Designing a minibinder for a Comamonas PepSY protein

The starting design is a helical minibinder of 94 residues, set against a Comamonas protein annotated as propeptide PepSY and peptidase M4. The target sequence may be just one domain of that protein. Nothing here was measured: all structures and effects on binding come from a model.

Target: MRLRSSTLLLAATLSLSGWSAAPALARSAAEWLALTGAVQIGLTQAVEKAQAVVSGNAIDAELEEGKKGAAPYYAVTLVSPANEEIRLRVNASTGDAAVEKNKGRAEAKHVKRLADTRITLAQAVDAAVASLPGKPLEAQLDSDWGRTSYKVKLLRADQTVMKLRLDPVTGAVTGQEKD

Starting design: SEEEEKEAVLRLGRVIKSHPDGKVSERKIRAAFSEFSPEERARQMELFIAAIEAVMEVYEKKIASGEALEFDRYKYDFLKRLRAASKKILRSLQ

This is the structural model for those sequences.
């Protein structure tokens, strides 16, 4: 069965944009650009600052807007040696890090994902930037289709937001798509 | 119709999202067609299979050009299995 050209264009557009579900209120490139303009501390520095407060393996790090004009911060989630998920905030201007919340016992899926890794979240971010230059916005250890990967979002100089998937053992880029 | 073709592509997107582990499930495919009467399901499944094949062609071009990354190959392999399962369901509807 042959589909019309307009339908083939839709299929190509969806394929090139990737298959990941977009959150209903995903932050735009313009919002990311404004937020990064206030940042003095990079994502990987923020992970290091968080780890200096609480020992652990990073599974998530996200640049967030401060409430009502407050400075932006990184929300960093670690899995501690005691197998607890600890959320920290790291001020994106000063690097000041503090525990925000102990989320309790680490979820089984997060422990499984960590067991699949040989590189750290910070190393995955570095590998992503080396492959595709940009400002790191978010990094997470995730699973798609039963495969553990690091996912890194980068803000490009042309203001596009790109998502890279990286092999959690080698750091090789295994996927690249517009977010 | 053109509208039905575009809806088949959008349905494919929803079916893909319903398979977060990448393991094709006939139950999940059938569920995406529950809104159709039994008389309409076979025709809508044919459109769905055509949509799968259109998306597969995008990845075939990436693979042929040497631009495919490892995850693109996983997506392509998933689409092949989804098409096979969808064709099996279509035969059961005819």
């Amino acid at each position: 069965m042959r589909l019309r050209s307009s339908t083939l264009l839709l299929a190509a557009t969806l394929s090139l944009s990737g298959w990941s579900a977009a959150p209903a209120l995903a932050r735009s490139a313009a919002e990311w650009l404004a937020l990064t303009g206030a940042v003095q501390i990079g994502l990987t520095q923020a992970v290091e600052k968080a780890q200096a407060v609480v020992s652990g393996n990073a599974i998530d790090a996200e640049l967030e807007e401060g409430k009502k004009g407050a400075a932006p911060y990184y929300a960093v989630t670690l899995v501690s040696p005691a197998n607890e998920e600890i959320r920290l905030r790291v001020n994106a201007s000063t690097g000041d890090a503090a525990v925000e919340k102990n989320k309790g016992r680490a979820e089984a899926k997060h422990v499984k994902r960590l067991a699949d890794t040989r590189i750290t979240l910070a190393q995955a971010v570095d590998a992503a930037v080396a492959s595709l230059p940009g400002k790191p916005l978010e990094a997470q250890l995730d699973s798609d289709w039963g495969r553990t990967s690091y996912k890194v979002k980068l803000l490009r100089a042309d203001q596009t937001v790109m998502k890279l998937r990286l092999d959690p053992v080698t750091g090789a880029v295994t996927g690249q798509e517009k977010d | 119709s053109e509208e039905e073709e575009k809806e088949a592509v959008l349905r494919l997107g929803r079916v893909i999202k319903s398979h977060p582990d990448g393991k094709v499930s006939e139950r999940k495919i059938r569920a995406a067609f529950s809104e159709f009467s039994p008389e309409e399901r076979a025709r809508q499944m044919e459109l769905f299979i055509a949509a799968i094949e259109a998306v597969m062609e995008v990845y075939e071009k990436k693979i042929a050009s040497g631009e495919a990354l490892e995850f693109d190959r996983y997506k392509y392999d998933f689409l092949k299995r989804l098409r096979a399962a969808s064709k099996k369901i279509l035969r059961s509807l005819q």

Binder helices 1 and 3 lie along the target's largely hydrophobic N-terminal stretch, from M1 to W19. Helix 4 and the loop before it meet a second patch, which includes target W145, R147, R165 and T174, and the binder loop holding H19 and P20 also reaches W145. Each variant is made from, and compared with, the best design so far, called the reference.

What happens when K75I replaces a lysine in binder helix 4 with isoleucine?

Prediction: The variant is far less likely to bind, by the model. K75 rests on target W145 and forms a salt bridge with E177, though it also lies near the like-charged R165. The variant cannot be placed reliably, so its contacts are unknown. Losing the salt bridge, or the long, flexible side chain, may outweigh any relief from repulsion.

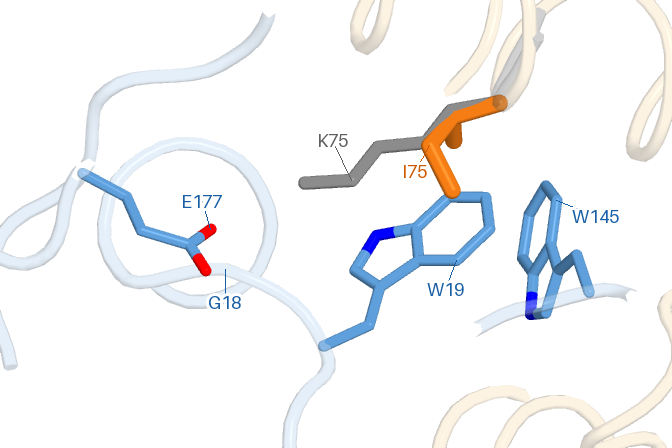
K75I, laid onto the earlier design's pose, with the old side chain in gray, the new one in orange, and target G18, W19, W145 and E177 in blue. Throughout, dashed lines are the polar contacts of just the one model drawn; the text counts only contacts that most of the models share.

How does L69Q, in the loop before helix 4, affect the complex?

Prediction: It is predicted to destabilize the complex greatly. Binder L69 lies against target strand residues T174 and G175, whereas the glutamine variant finds no dependable position. A polar amide is probably a poor substitute for a nonpolar group covering this strand.

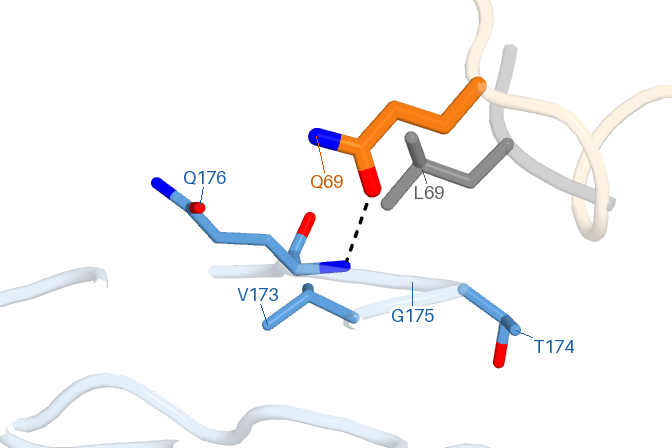
L69Q beside target V173, T174, G175 and Q176.

What if the same leucine becomes phenylalanine, in L69F?

Prediction: This variant comes out ahead in the prediction and becomes the reference. The ring keeps the contacts with target T174 and G175 and extends to V173 and Q176, which suggests that a broad, flat side chain covers the strand better. Elsewhere, binder Y59 gains a hydrogen bond to the backbone of target S15.

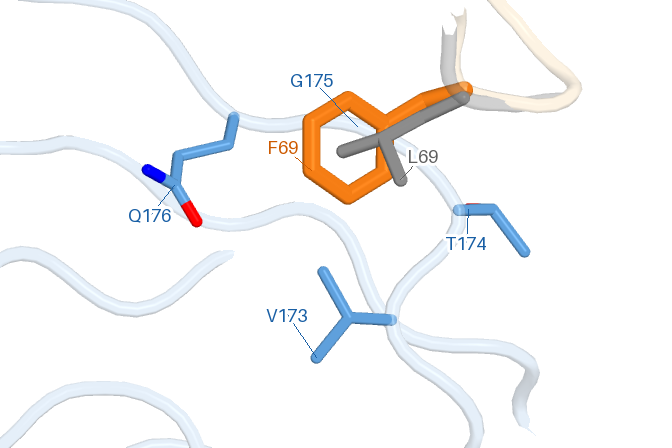
L69F beside target V173, T174, G175 and Q176.

What does F78M, a change from ring to flexible chain in helix 4, do?

Prediction: The predicted effect is neutral, and F78 stays. In the reference it touches target W19 and W145, while methionine reaches only W145. Binder V9, L12 and I16 gain contacts with these tryptophans, perhaps offsetting that loss and others, including the backbone hydrogen bond from binder H19 to W145.

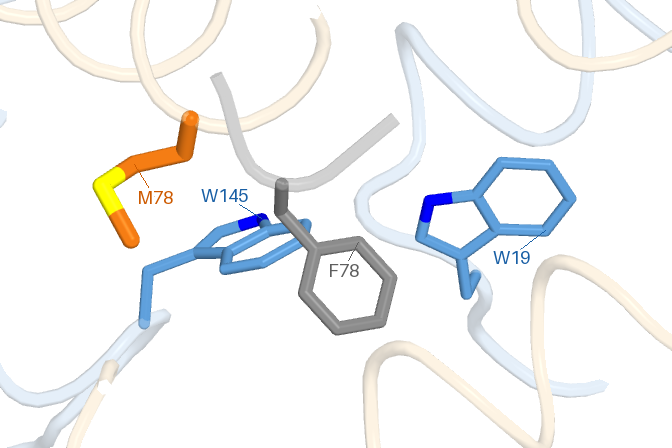
F78M with target W19 and W145.

How does the design fare with serine in the loop before helix 4, through F69S?

Prediction: It is expected to be a much weaker binder. F69 spans target V173 to Q176, and with serine the model settles on no clear arrangement. The small hydroxyl side chain presumably offers too little nonpolar surface to cover the strand.

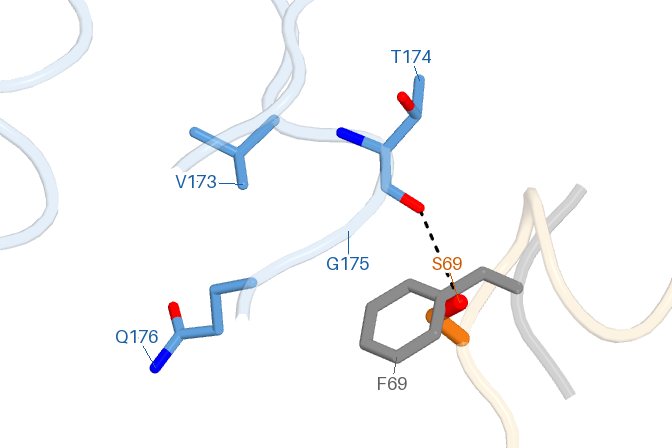
F69S next to target V173 through Q176.

What follows from P20D/E46K, which puts aspartate in the loop after helix 1 and reverses a charge in helix 3?

Prediction: The predicted effect is large and positive, and both mutations join L69F in the reference. Binder P20 only grazes target W145, whereas D20 makes a backbone hydrogen bond with target K112. Binder G22 gains a backbone-to-backbone bond with target G146, and binder I16 and V55 pick up target W145 and W19 respectively, although the bond from binder H19 to W145 is among the losses. Residue 46 just brushes target M1 either way. Removing the rigid proline may let the loop fit better, but this variant cannot separate the two mutations.

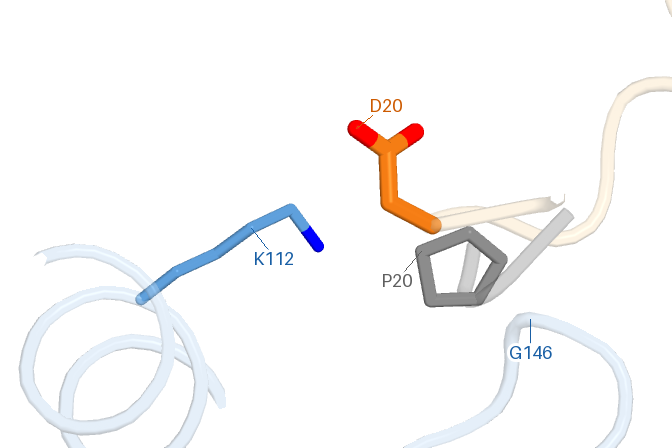
P20D near target K112 and G146, with the old binder laid onto the new pose.

What is the effect of K75Q, which puts a neutral, polar side chain in helix 4?

Prediction: The variant comes out behind in the prediction. Glutamine leans on target W145 as lysine does, but binder F71 loses its contact with that ring, and D20 its bond to target K112. In this reference K75 has no salt bridge to target E177, so that pairing cannot be the whole reason lysine is favored. Its length and charge may help seat the helix.

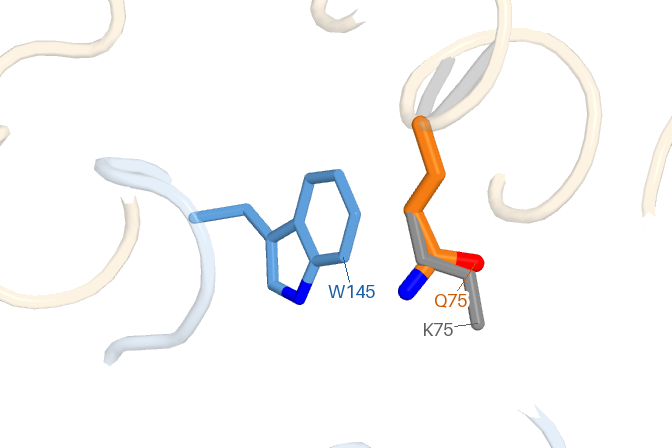
K75Q against target W145.

Where does V55F, a larger side chain in helix 3, leave the design?

Prediction: It is about level with the reference in the model, so V55 is retained. Valine touches target W19, and phenylalanine adds A11, L14 and S15. However, binder K6 loses target S6 and binder V9 loses target A11, so the extra packing may come at the expense of helix 1.

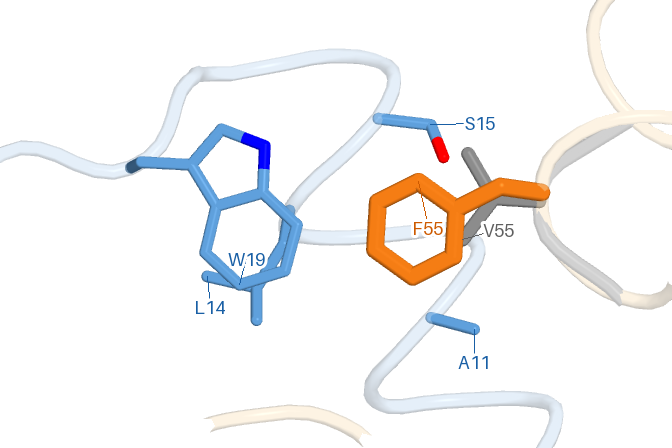
V55F among target A11, L14, S15 and W19.

What happens when helices 1 and 4 change together, in E5N/K75V?

Prediction: The pair is predicted to destabilize the complex severely. Binder E5 forms a salt bridge with target R4, hydrogen bonds with the R4 backbone and T7, and contacts L3. The shorter, neutral asparagine keeps only the L3 contact, while V75 still touches target W145. Binder D20 also trades its bond to target K112 for bonds to W145 and G146. The lost E5 network is a plausible cost, but other replacements of K75 are unfavorable on their own, so either mutation could be responsible.

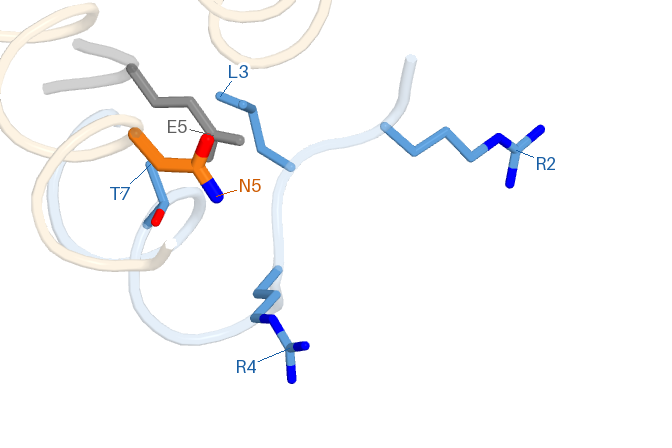
E5N with target R2, L3, R4 and T7.

How does the complex respond to Y59V, which shortens a side chain in helix 3?

Prediction: Expected binding is essentially unchanged, and the reference keeps Y59. Tyrosine sits against target S15 and hydrogen bonds to its backbone, while valine scarcely reaches it. The binder gains contacts with target L10, A11 and L14 and loses others with L16 and W19, so this hydrophobic stretch seems to allow more than one way of packing.

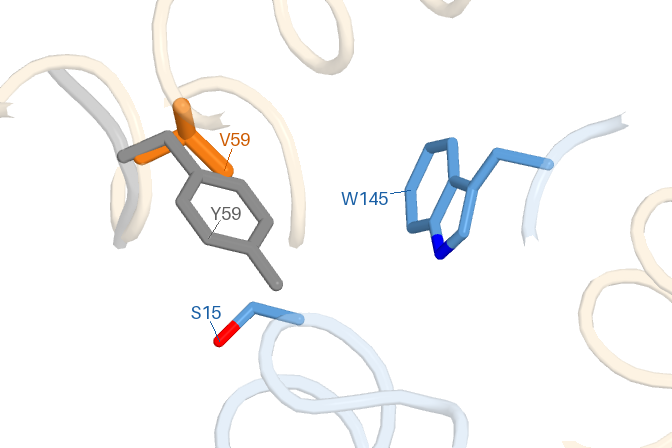
Y59V with target S15 and W145.

What does D21Y, in the loop after helix 1, do to the design?

Prediction: By the model, it becomes less likely to bind. Binder D21 only skims target K112, W145 and G146. Tyrosine adds a hydrogen bond to target D116 and a backbone bond with G146, but binder D20 loses its bond to K112, and helix 1 loses contacts with target S6 and A11. Accommodating the ring may shift the binder enough to outweigh the new bonds.

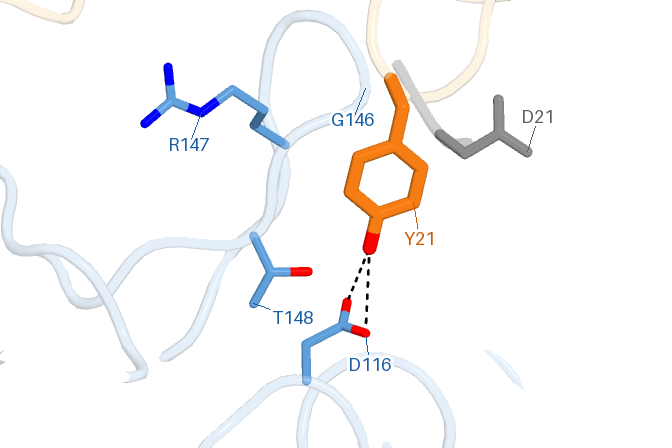
D21Y near target D116, G146, R147 and T148.

What results from E5W/E70L, which makes glutamates in helices 1 and 4 hydrophobic?

Prediction: The predicted effect is strongly negative. In the reference, E5 bonds with target R4 and T7, while E70 has a salt bridge with target R147 and a backbone bond with T174. The variant has no trustworthy placement. Neither new side chain can pair with an arginine's charge, which is a likely cost, though each mutation's share is unknown.

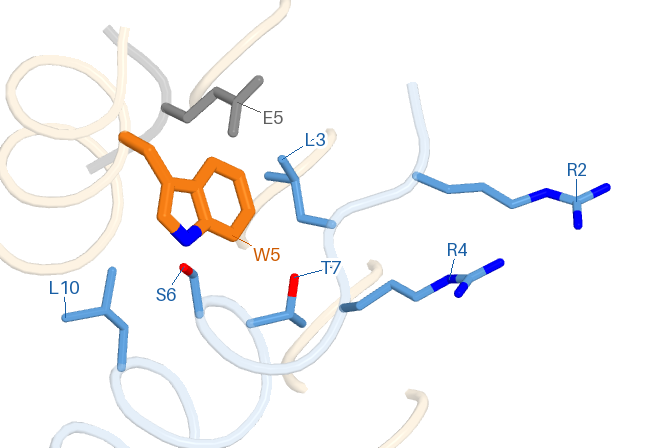
E5W with target R2, L3, R4, S6, T7 and L10.

How does K46I, which removes a charge from helix 3, compare?

Prediction: The variant is about as likely to bind as the reference, by the model, and is not carried forward. Both side chains make only glancing contact with target M1. Lysine seems dispensable here, which points to P20D as the likelier source of the earlier gain, although removing E46 could also have mattered.

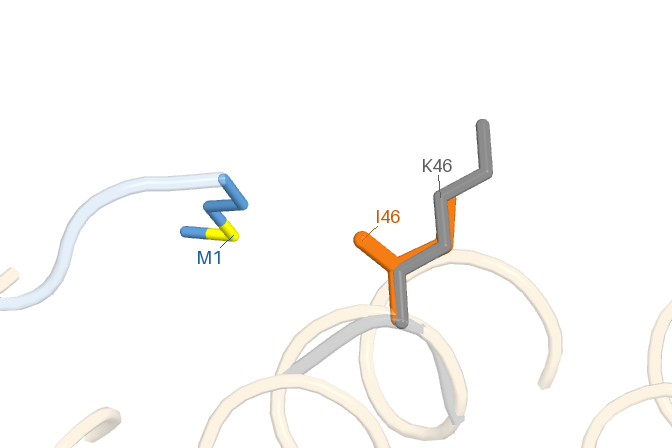
K46I beside target M1.

What if both loop positions take histidine, in D20H/F69H?

Prediction: A far weaker binder is expected. D20 bonds through its backbone to target K112 and F69 covers target T174 to Q176, but the variant cannot be positioned with any certainty. Histidine is aromatic yet polar, so the result fits those for glutamine and serine at 69. A contribution from D20H cannot be excluded.

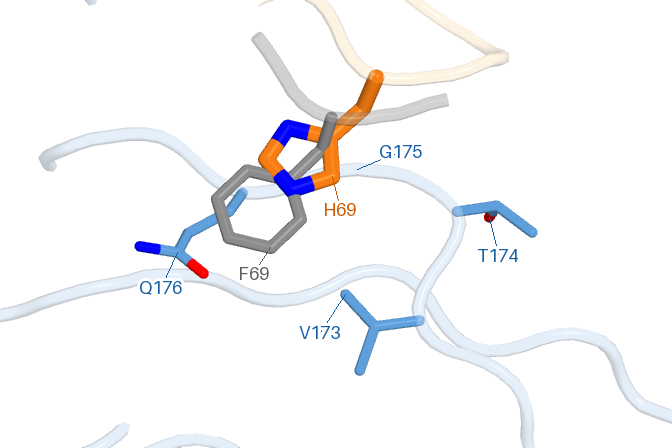
F69H beside target V173, T174, G175 and Q176.

How do the loop mutations D20G/S34E play out?

Prediction: They leave predicted binding about the same, and neither is kept. Glycine lacks the bond to target K112 and only brushes K112 and G146, while binder residue 34 has no consistent target contact in either form. The salt bridge from binder E5 to target R4 also drops out, along with contacts to target S6 and W19. The contacts do not explain why this costs so little, but the result fits the idea that losing proline matters more than gaining aspartate.

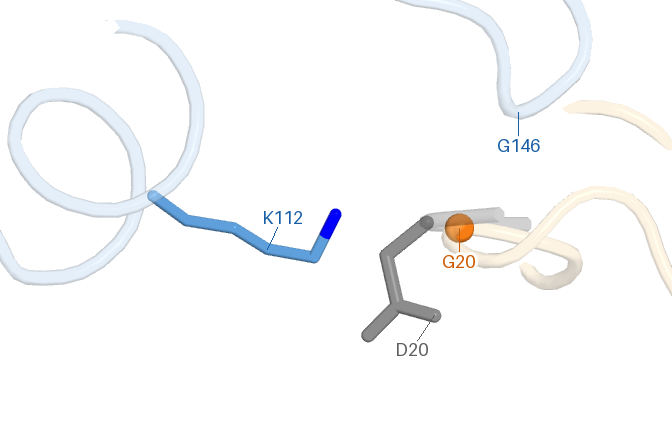
D20G near target K112 and G146.

What comes of E2D/K75L, with a shorter acid in helix 1 and leucine in helix 4?

Prediction: The variant falls far behind in the prediction. Binder E2 lies against target R4 and hydrogen bonds to S6, and K75 rests on target W145. With both changed, no reliable complex emerges. Aspartate may be too short to reach S6, but every other variant lacking K75 also trails, so E2D need not be at fault.

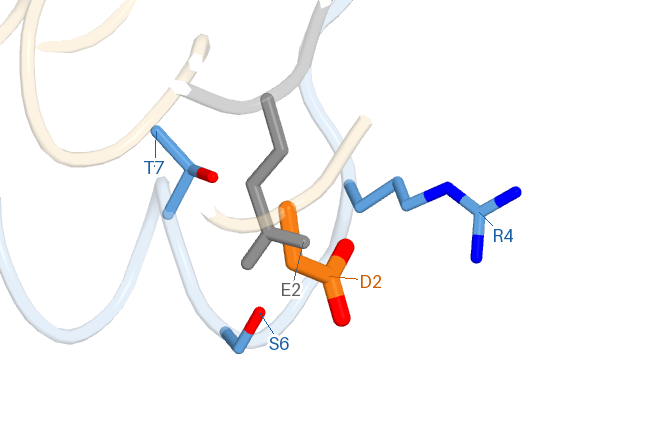
E2D with target R4, S6 and T7.

The best design overall carries P20D/E46K/L69F. It comes out far ahead of the start in the prediction, and its interface is modelled with confidence.

Final design: SEEEEKEAVLRLGRVIKSHDDGKVSERKIRAAFSEFSPEERARQMKLFIAAIEAVMEVYEKKIASGEAFEFDRYKYDFLKRLRAASKKILRSLQ

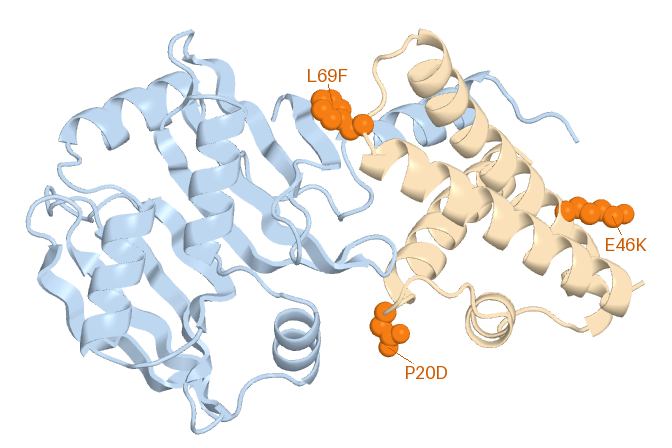
The final complex, with the target in pale blue, the binder in pale orange, and the side chains changed by P20D/E46K/L69F as orange spheres.

The predictions favor a binder that holds both the target's N-terminal stretch and the patch around W145 and T174. Binder position 69 does best with a large nonpolar side chain, phenylalanine above leucine, covering target T174 to Q176. Position 75 prefers lysine against target W145, alongside binder F71, Y74 and F78. The loop at binder positions 20 to 22 works through backbone hydrogen bonds and appears to prefer aspartate or glycine to proline at 20. Glutamates at binder positions 2, 5 and 70 suit target R4, S6, T7 and R147, though the evidence for them comes only from paired mutations.

The model tolerates isoleucine at 46, phenylalanine at 55, valine at 59 and methionine at 78, with no clear gain. It argues against polar residues at 69, tyrosine at 21, and replacing K75, especially with a branched hydrophobic side chain.